# Mutating a nanobody against UPF0235 protein ENI68_04025

The target is UPF0235 protein ENI68_04025, from Gammaproteobacteria.

Target sequence: MTGATFYYWQGKTLVLRLHVQPRASRDEFCGLYGDSLKVRITAPPADGKANRHLRKYLATVFQVPTSRVNLLRGASSRSKQFTIENPRQLPGAIQPPNLKPRA

Starting nanobody, numbered sequentially along the chain: QVQLVESGGGMVQPGGSLRLSCAASGFTFSKYYMSWVRRAPGKGPEWVSTIEYDGGEKNYADSVKGRFTISRDNAKNTLYLQMNSLKPEDTALYYCAALIGAKIRFHWGQGTQVTVSS

All structures and binding outcomes here are computed predictions, not measurements.

Trial 1. The starting design, our first running best, receives E52Y and F106I. Binder E52 in CDR2 grazes target R40, while F106 in CDR3 rests against target F6, L32 and A93. The pair is about level by the score and is not kept. Y52 hydrogen-bonds to target K38, I106 loses target L32, and neighboring contacts rearrange, so gains and losses may cancel.

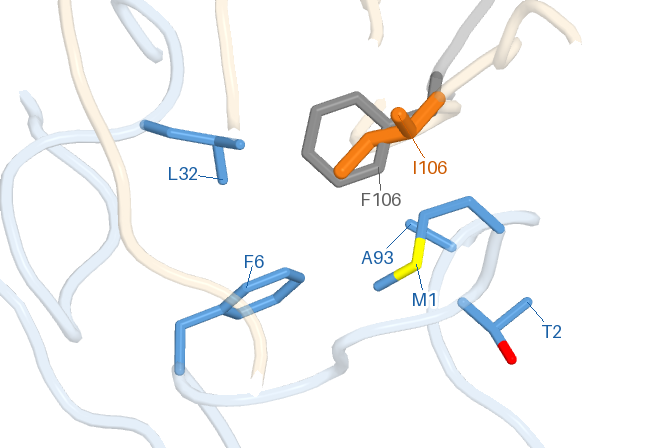
F106I beside target F6, L32 and A93, with the old side chain gray, the new one orange and target residues blue. Each close-up shows one of several predicted models, with close polar atoms joined by dashes; only those that persist from model to model count as bonds in the text.

Trial 2. I104W enlarges a CDR3 residue that touches target F29 and P91 and pairs its backbone with target G92 and A93. In silico it performs much like the running best, which stays. Tryptophan adds target V61 but gives up the hydrogen bond to G92, suggesting that extra bulk fits here without a net benefit.

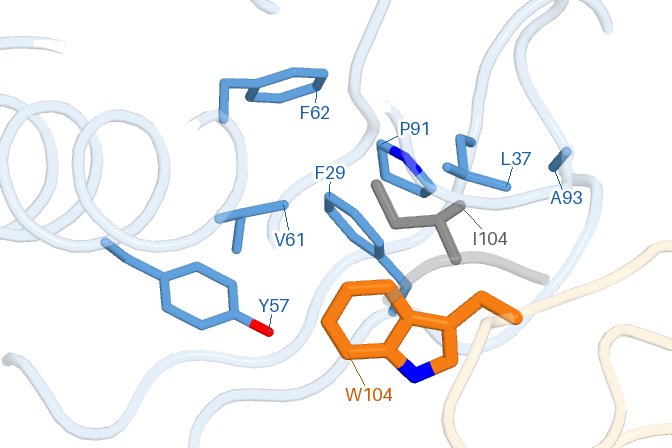
I104W among target F29, V61, P91 and A93.

Trial 3. Y33A removes the binder's CDR1 ring that lies against target C30, K38 and R40. The mutant underperforms in silico and is dropped. Its placement on the target is too uncertain to read contacts from, but alanine is plausibly too short to engage those residues.

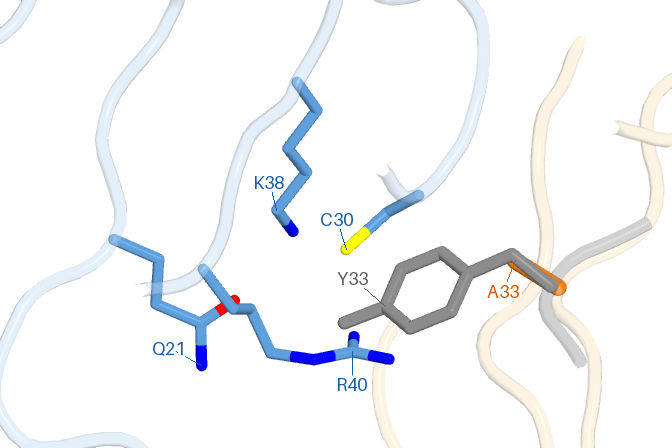
Binder Y33A with target Q21, C30, K38 and R40.

Trial 4. N59D, R105G and F106P come together. Binder N59 in CDR2 touches target Y33, R105 in CDR3 touches target G92, and F106 meets target F6, L32 and A93. By the score this variant is far inferior to the running best. No reliable complex emerges. Glycine and proline could distort CDR3, though no single mutation can be blamed.

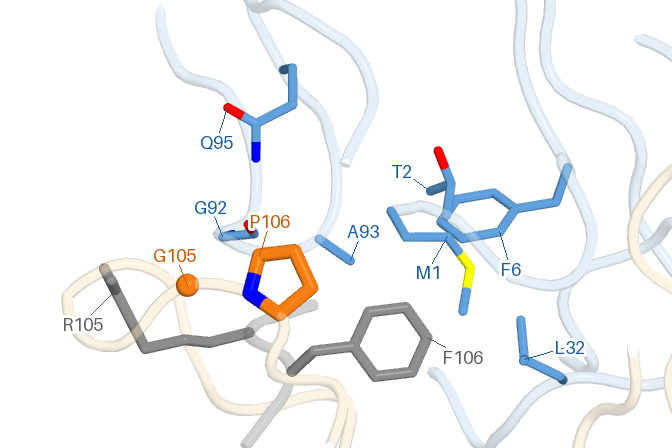
F106P and R105G near target F6, L32, G92 and A93.

Trial 5. A102S adds a hydroxyl to a CDR3 residue with no lasting target contact. The score is essentially unchanged, and the starting design remains the running best. Serine also stays clear of the target, which probably explains the tie, although binder Y33 loses its contact with target R40.

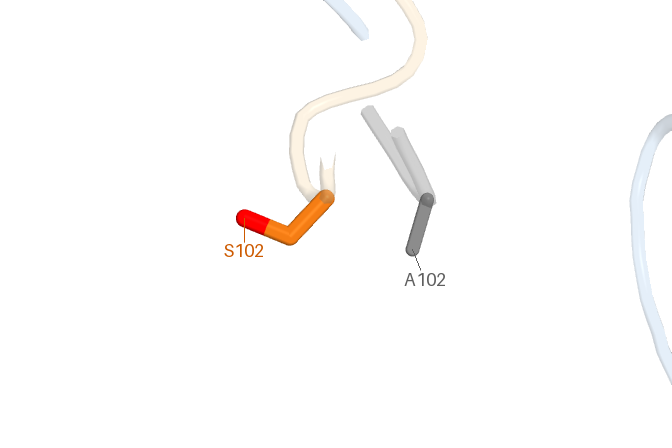
A102S, with the old binder laid onto the new pose and no target residue near enough to draw.

Trial 6. N59S and F106R alter the binder residues that meet target Y33 and the target's F6, L32 and A93 patch, respectively. The pair underperforms badly in silico and is discarded. The model cannot place it with confidence. A charged arginine would suit that nonpolar patch poorly, but its effect is not separated from that of N59S.

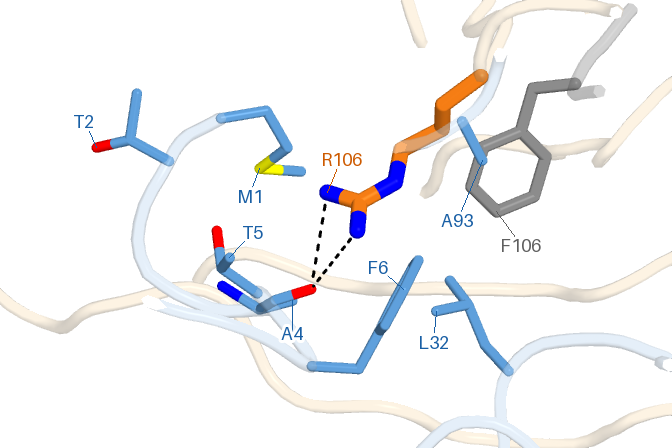
F106R near target M1, F6, L32 and A93.

Trial 7. E52D shortens the CDR2 acid that grazes target R40. It is superior by the score and becomes the running best. D52 makes no steady target contact, and binder Y33 slips off target R40, so the contacts do not explain the gain.

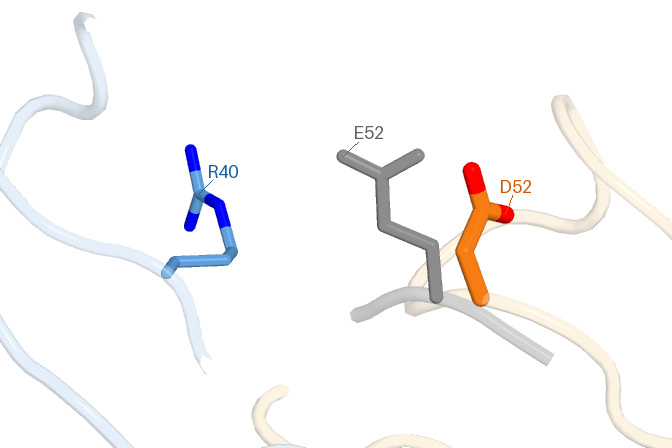
E52D beside target R40.

Trial 8. K103G strips the side chain from a CDR3 residue that only brushes target P91. Against the new running best it underperforms in silico, so lysine stays. G103 forms a backbone hydrogen bond with target G92, while binder Y53 loses a hydrogen bond it makes to target R40 in the running best. That loss, or a floppier loop, may outweigh the new bond.

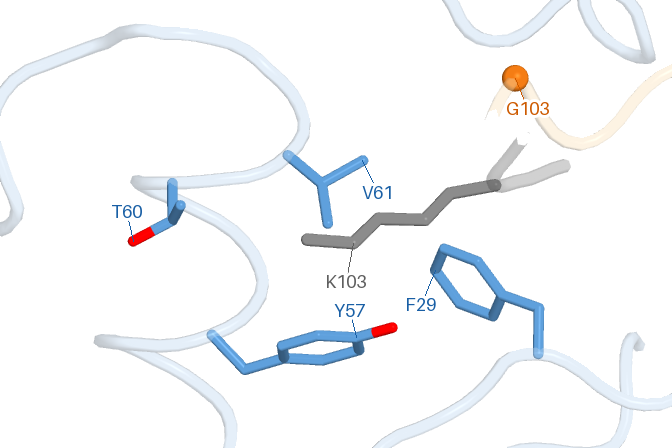
K103G with target F29, Y57, T60 and V61.

Trial 9. Y33V and I104G shrink two binder side chains. Y33 currently touches target C30 and K38, and I104 lies on target F29 with its backbone bonded to target G92 and A93. The result is far inferior by the score and is not kept. V33 retains only target C30, and G104 only the bond to target A93. Binder D52 gains salt bridges to target K38 and R40, but binder Y53 loses its hydrogen bonds to target E28 and R40. Lost packing is a plausible cost, though the two mutations' shares are unknown.

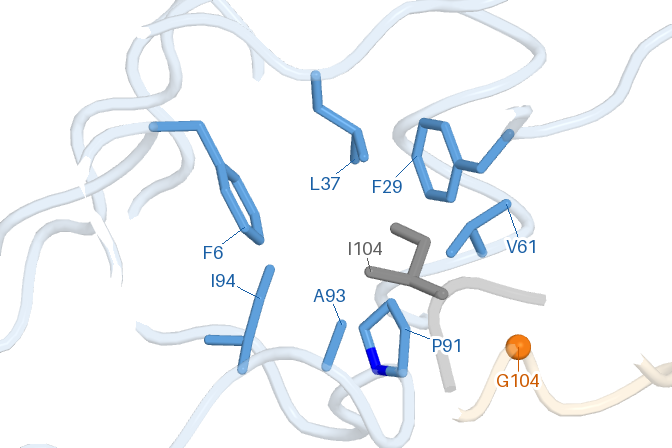
I104G among target F29, L37, P91 and A93.

Trial 10. S35N lengthens a CDR1 residue in light contact with target L32. The mutant is inferior by the score, and serine stays. N35 does hydrogen-bond to the backbone of target L32, so the contacts leave the decline unexplained. Perhaps the larger amide is awkward to bury.

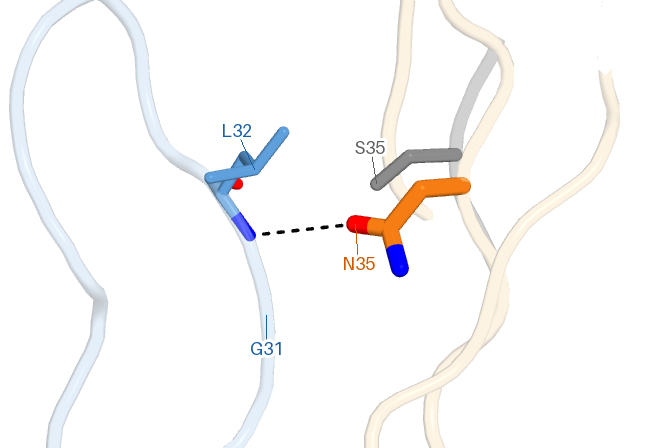
S35N beside target G31 and L32.

Trial 11. I104M, R105T and F106M rewrite a stretch of CDR3. In the running best, I104 meets target F29 and the backbone of G92 and A93, R105 skims those last two, and F106 touches target M1, F6, L32 and A93. The trio outperforms the running best in silico and is carried forward. M104 keeps the old contacts and adds target P91, T105 remains peripheral, and M106 holds only target L32 and A93. Flexible methionines may fit this nonpolar surface more comfortably, but the credit belongs to the set.

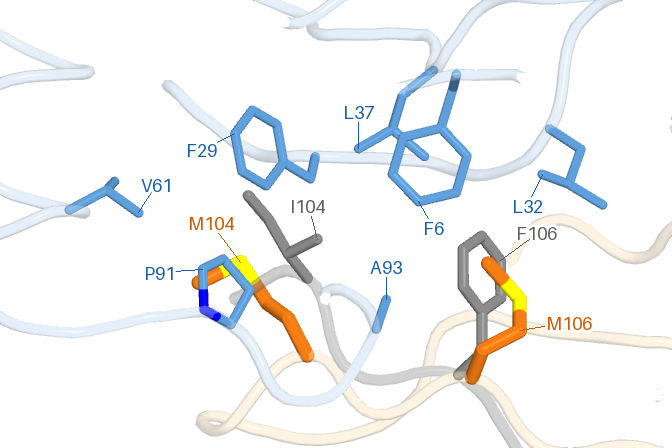
I104M and F106M with target F29, L32, P91 and A93.

Trial 12. S35A and N59G trim binder residues that respectively graze target L32 and rest on target Y33. The variant roughly ties in silico, and neither mutation is kept. G59 hardly reaches target Y33, but binder T50 now touches that residue and may compensate. A35 grazes target L32 as serine does.

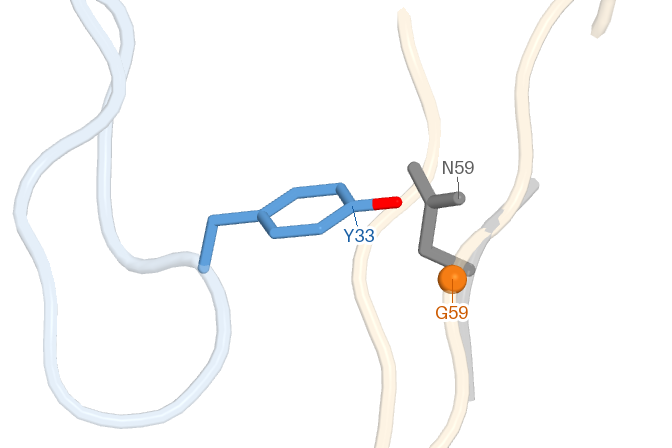
N59G beside target Y33.

Trial 13. Y53L replaces the CDR2 tyrosine that hydrogen-bonds to target E28. It underperforms the running best by a wide margin in silico. Leucine finds no stable contact, and binder framework residue P45 loses target G3. A purely nonpolar side chain probably sits poorly near the target's charged R26, E28 and R40.

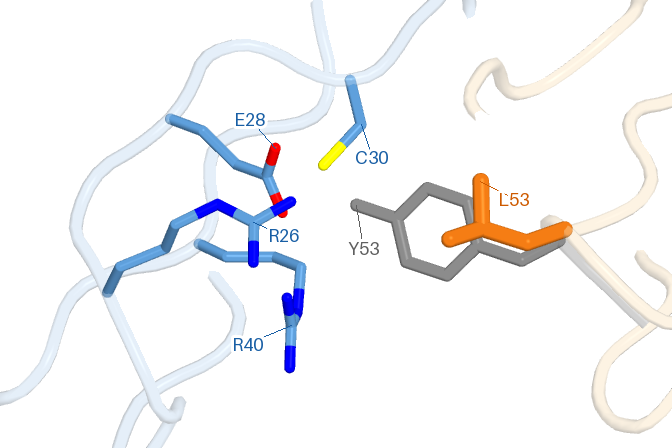
Y53L near target R26, E28, C30 and R40.

Trial 14. Y53N swaps the same binder tyrosine, partner of target E28, for a small amide. By the score it is comparable to the running best, which stays. N53 also lacks a steady contact, so losing the E28 bond cannot alone explain leucine's result. Polarity seems to matter more here than that particular bond.

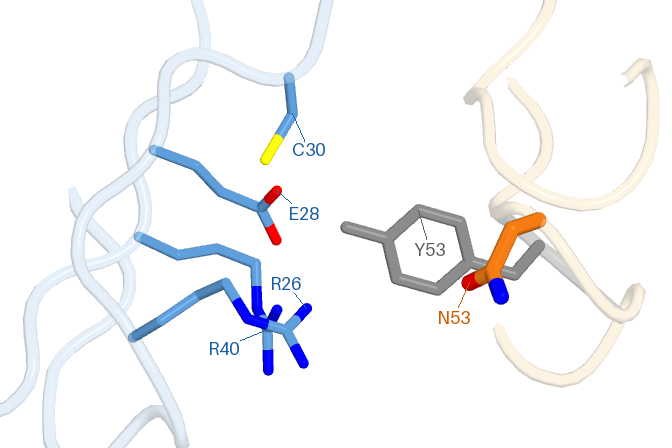
Y53N near target R26, E28, C30 and R40.

Trial 15. Y53I and N59R change the CDR2 residues that hydrogen-bond to target E28 and lean on target Y33, respectively. The pair is far inferior by the score and is dropped. I53 has no persistent contact, R59 still touches target Y33, and binder V37 gains target M1. The result fits a dislike of aliphatic side chains at position 53, though arginine may contribute.

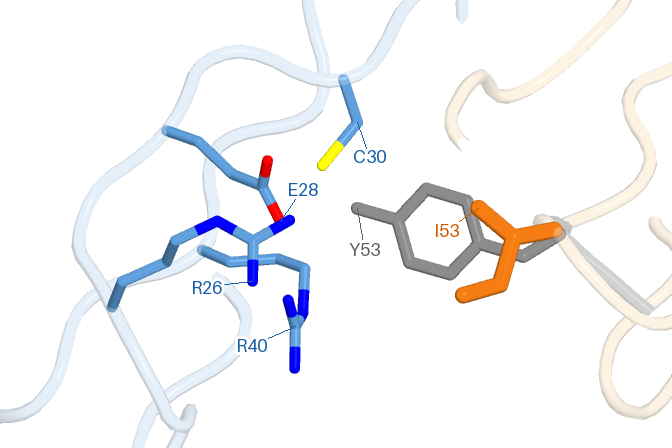
Y53I near target R26, E28, C30 and R40.

Trial 16. Y33D is combined with A102S. Binder Y33 lies against target C30 and K38, while A102 has no regular partner. This design outperforms the running best in silico, and both mutations are kept. D33 forms salt bridges with target K38 and R40. Binder D52 also gains a bridge to K38, S35 bonds to the target L32 backbone and V37 reaches target M1, while Y53 lets go of target E28. S102 makes no steady contact and is neutral alone in trial 5, so matching the target's positive charge with D33 is the likely source of the gain.

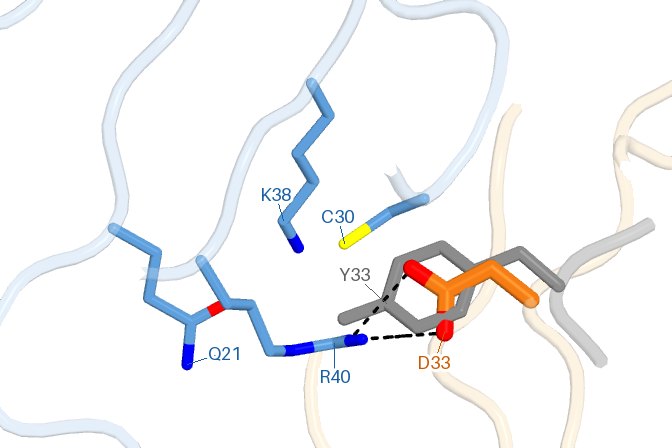
Binder Y33D with target Q21, C30, K38 and R40.

Trial 17. N59D puts a charge on the CDR2 residue that now both touches and hydrogen-bonds to target Y33. Performance in silico is about the same, so asparagine stays. D59 preserves those interactions and binder T50 joins in, but binder D33 loses its bridge to target K38 and V37 loses target M1. An extra acid seems to offer little opposite an uncharged ring.

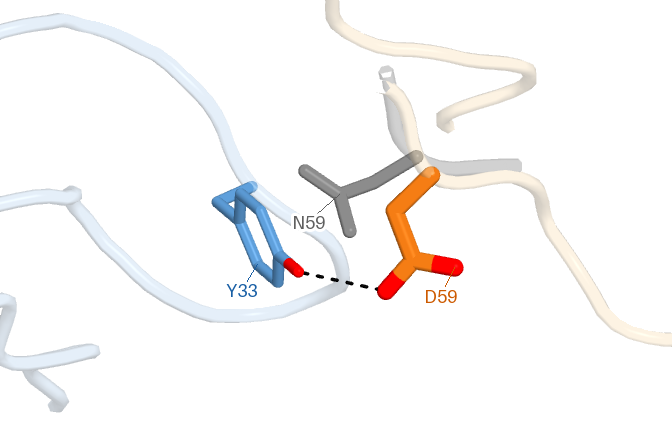
N59D beside target Y33.

The overall best is the design from trial 16, carrying Y33D, E52D, A102S, I104M, R105T and F106M. It is far superior to the start by the score, and its interface is predicted with confidence.

Final sequence: QVQLVESGGGMVQPGGSLRLSCAASGFTFSKYDMSWVRRAPGKGPEWVSTIDYDGGEKNYADSVKGRFTISRDNAKNTLYLQMNSLKPEDTALYYCAALIGSKMTMHWGQGTQVTVSS

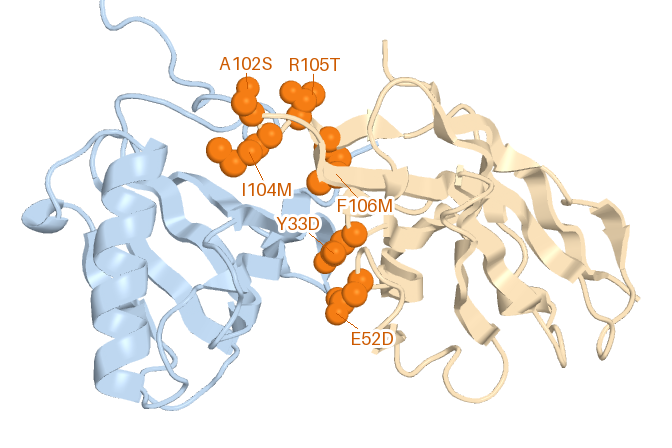
The whole final complex, with the target pale blue, the binder pale orange and side chains that differ from the start as orange spheres.

The predictions favor acidic side chains facing target K38 and R40. Binder D33 and D52 form salt bridges with both, and E57 with K38. Simply shrinking binder position 33 to alanine is disfavored. At nearby position 53, they favor a side chain with a polar group, tyrosine or asparagine, over leucine and probably isoleucine.

In CDR3, they favor sizeable nonpolar side chains at 104, against target F29 and P91, and at 106, against target L32 and A93. Methionine serves at both, while the backbone of binder 103 and 104 pairs with target G92 and A93. Every variant that puts glycine or proline into this loop, or arginine at 106, fares worse in the models, although only K103G is tested alone.

Around target L32 and Y33, the modelled interface uses binder S35, W47, T50 and N59. Position 35 appears to prefer a small side chain, whereas 59 tolerates aspartate and, alongside S35A, glycine. Binder L99 covers target F29 to G31, and framework residues surround target M1, but these positions are untested. Overall, the predictions favor acids at the target's basic patch and nonpolar packing from CDR3, while avoiding aliphatic residues at 53 and mutations likely to loosen or kink that loop.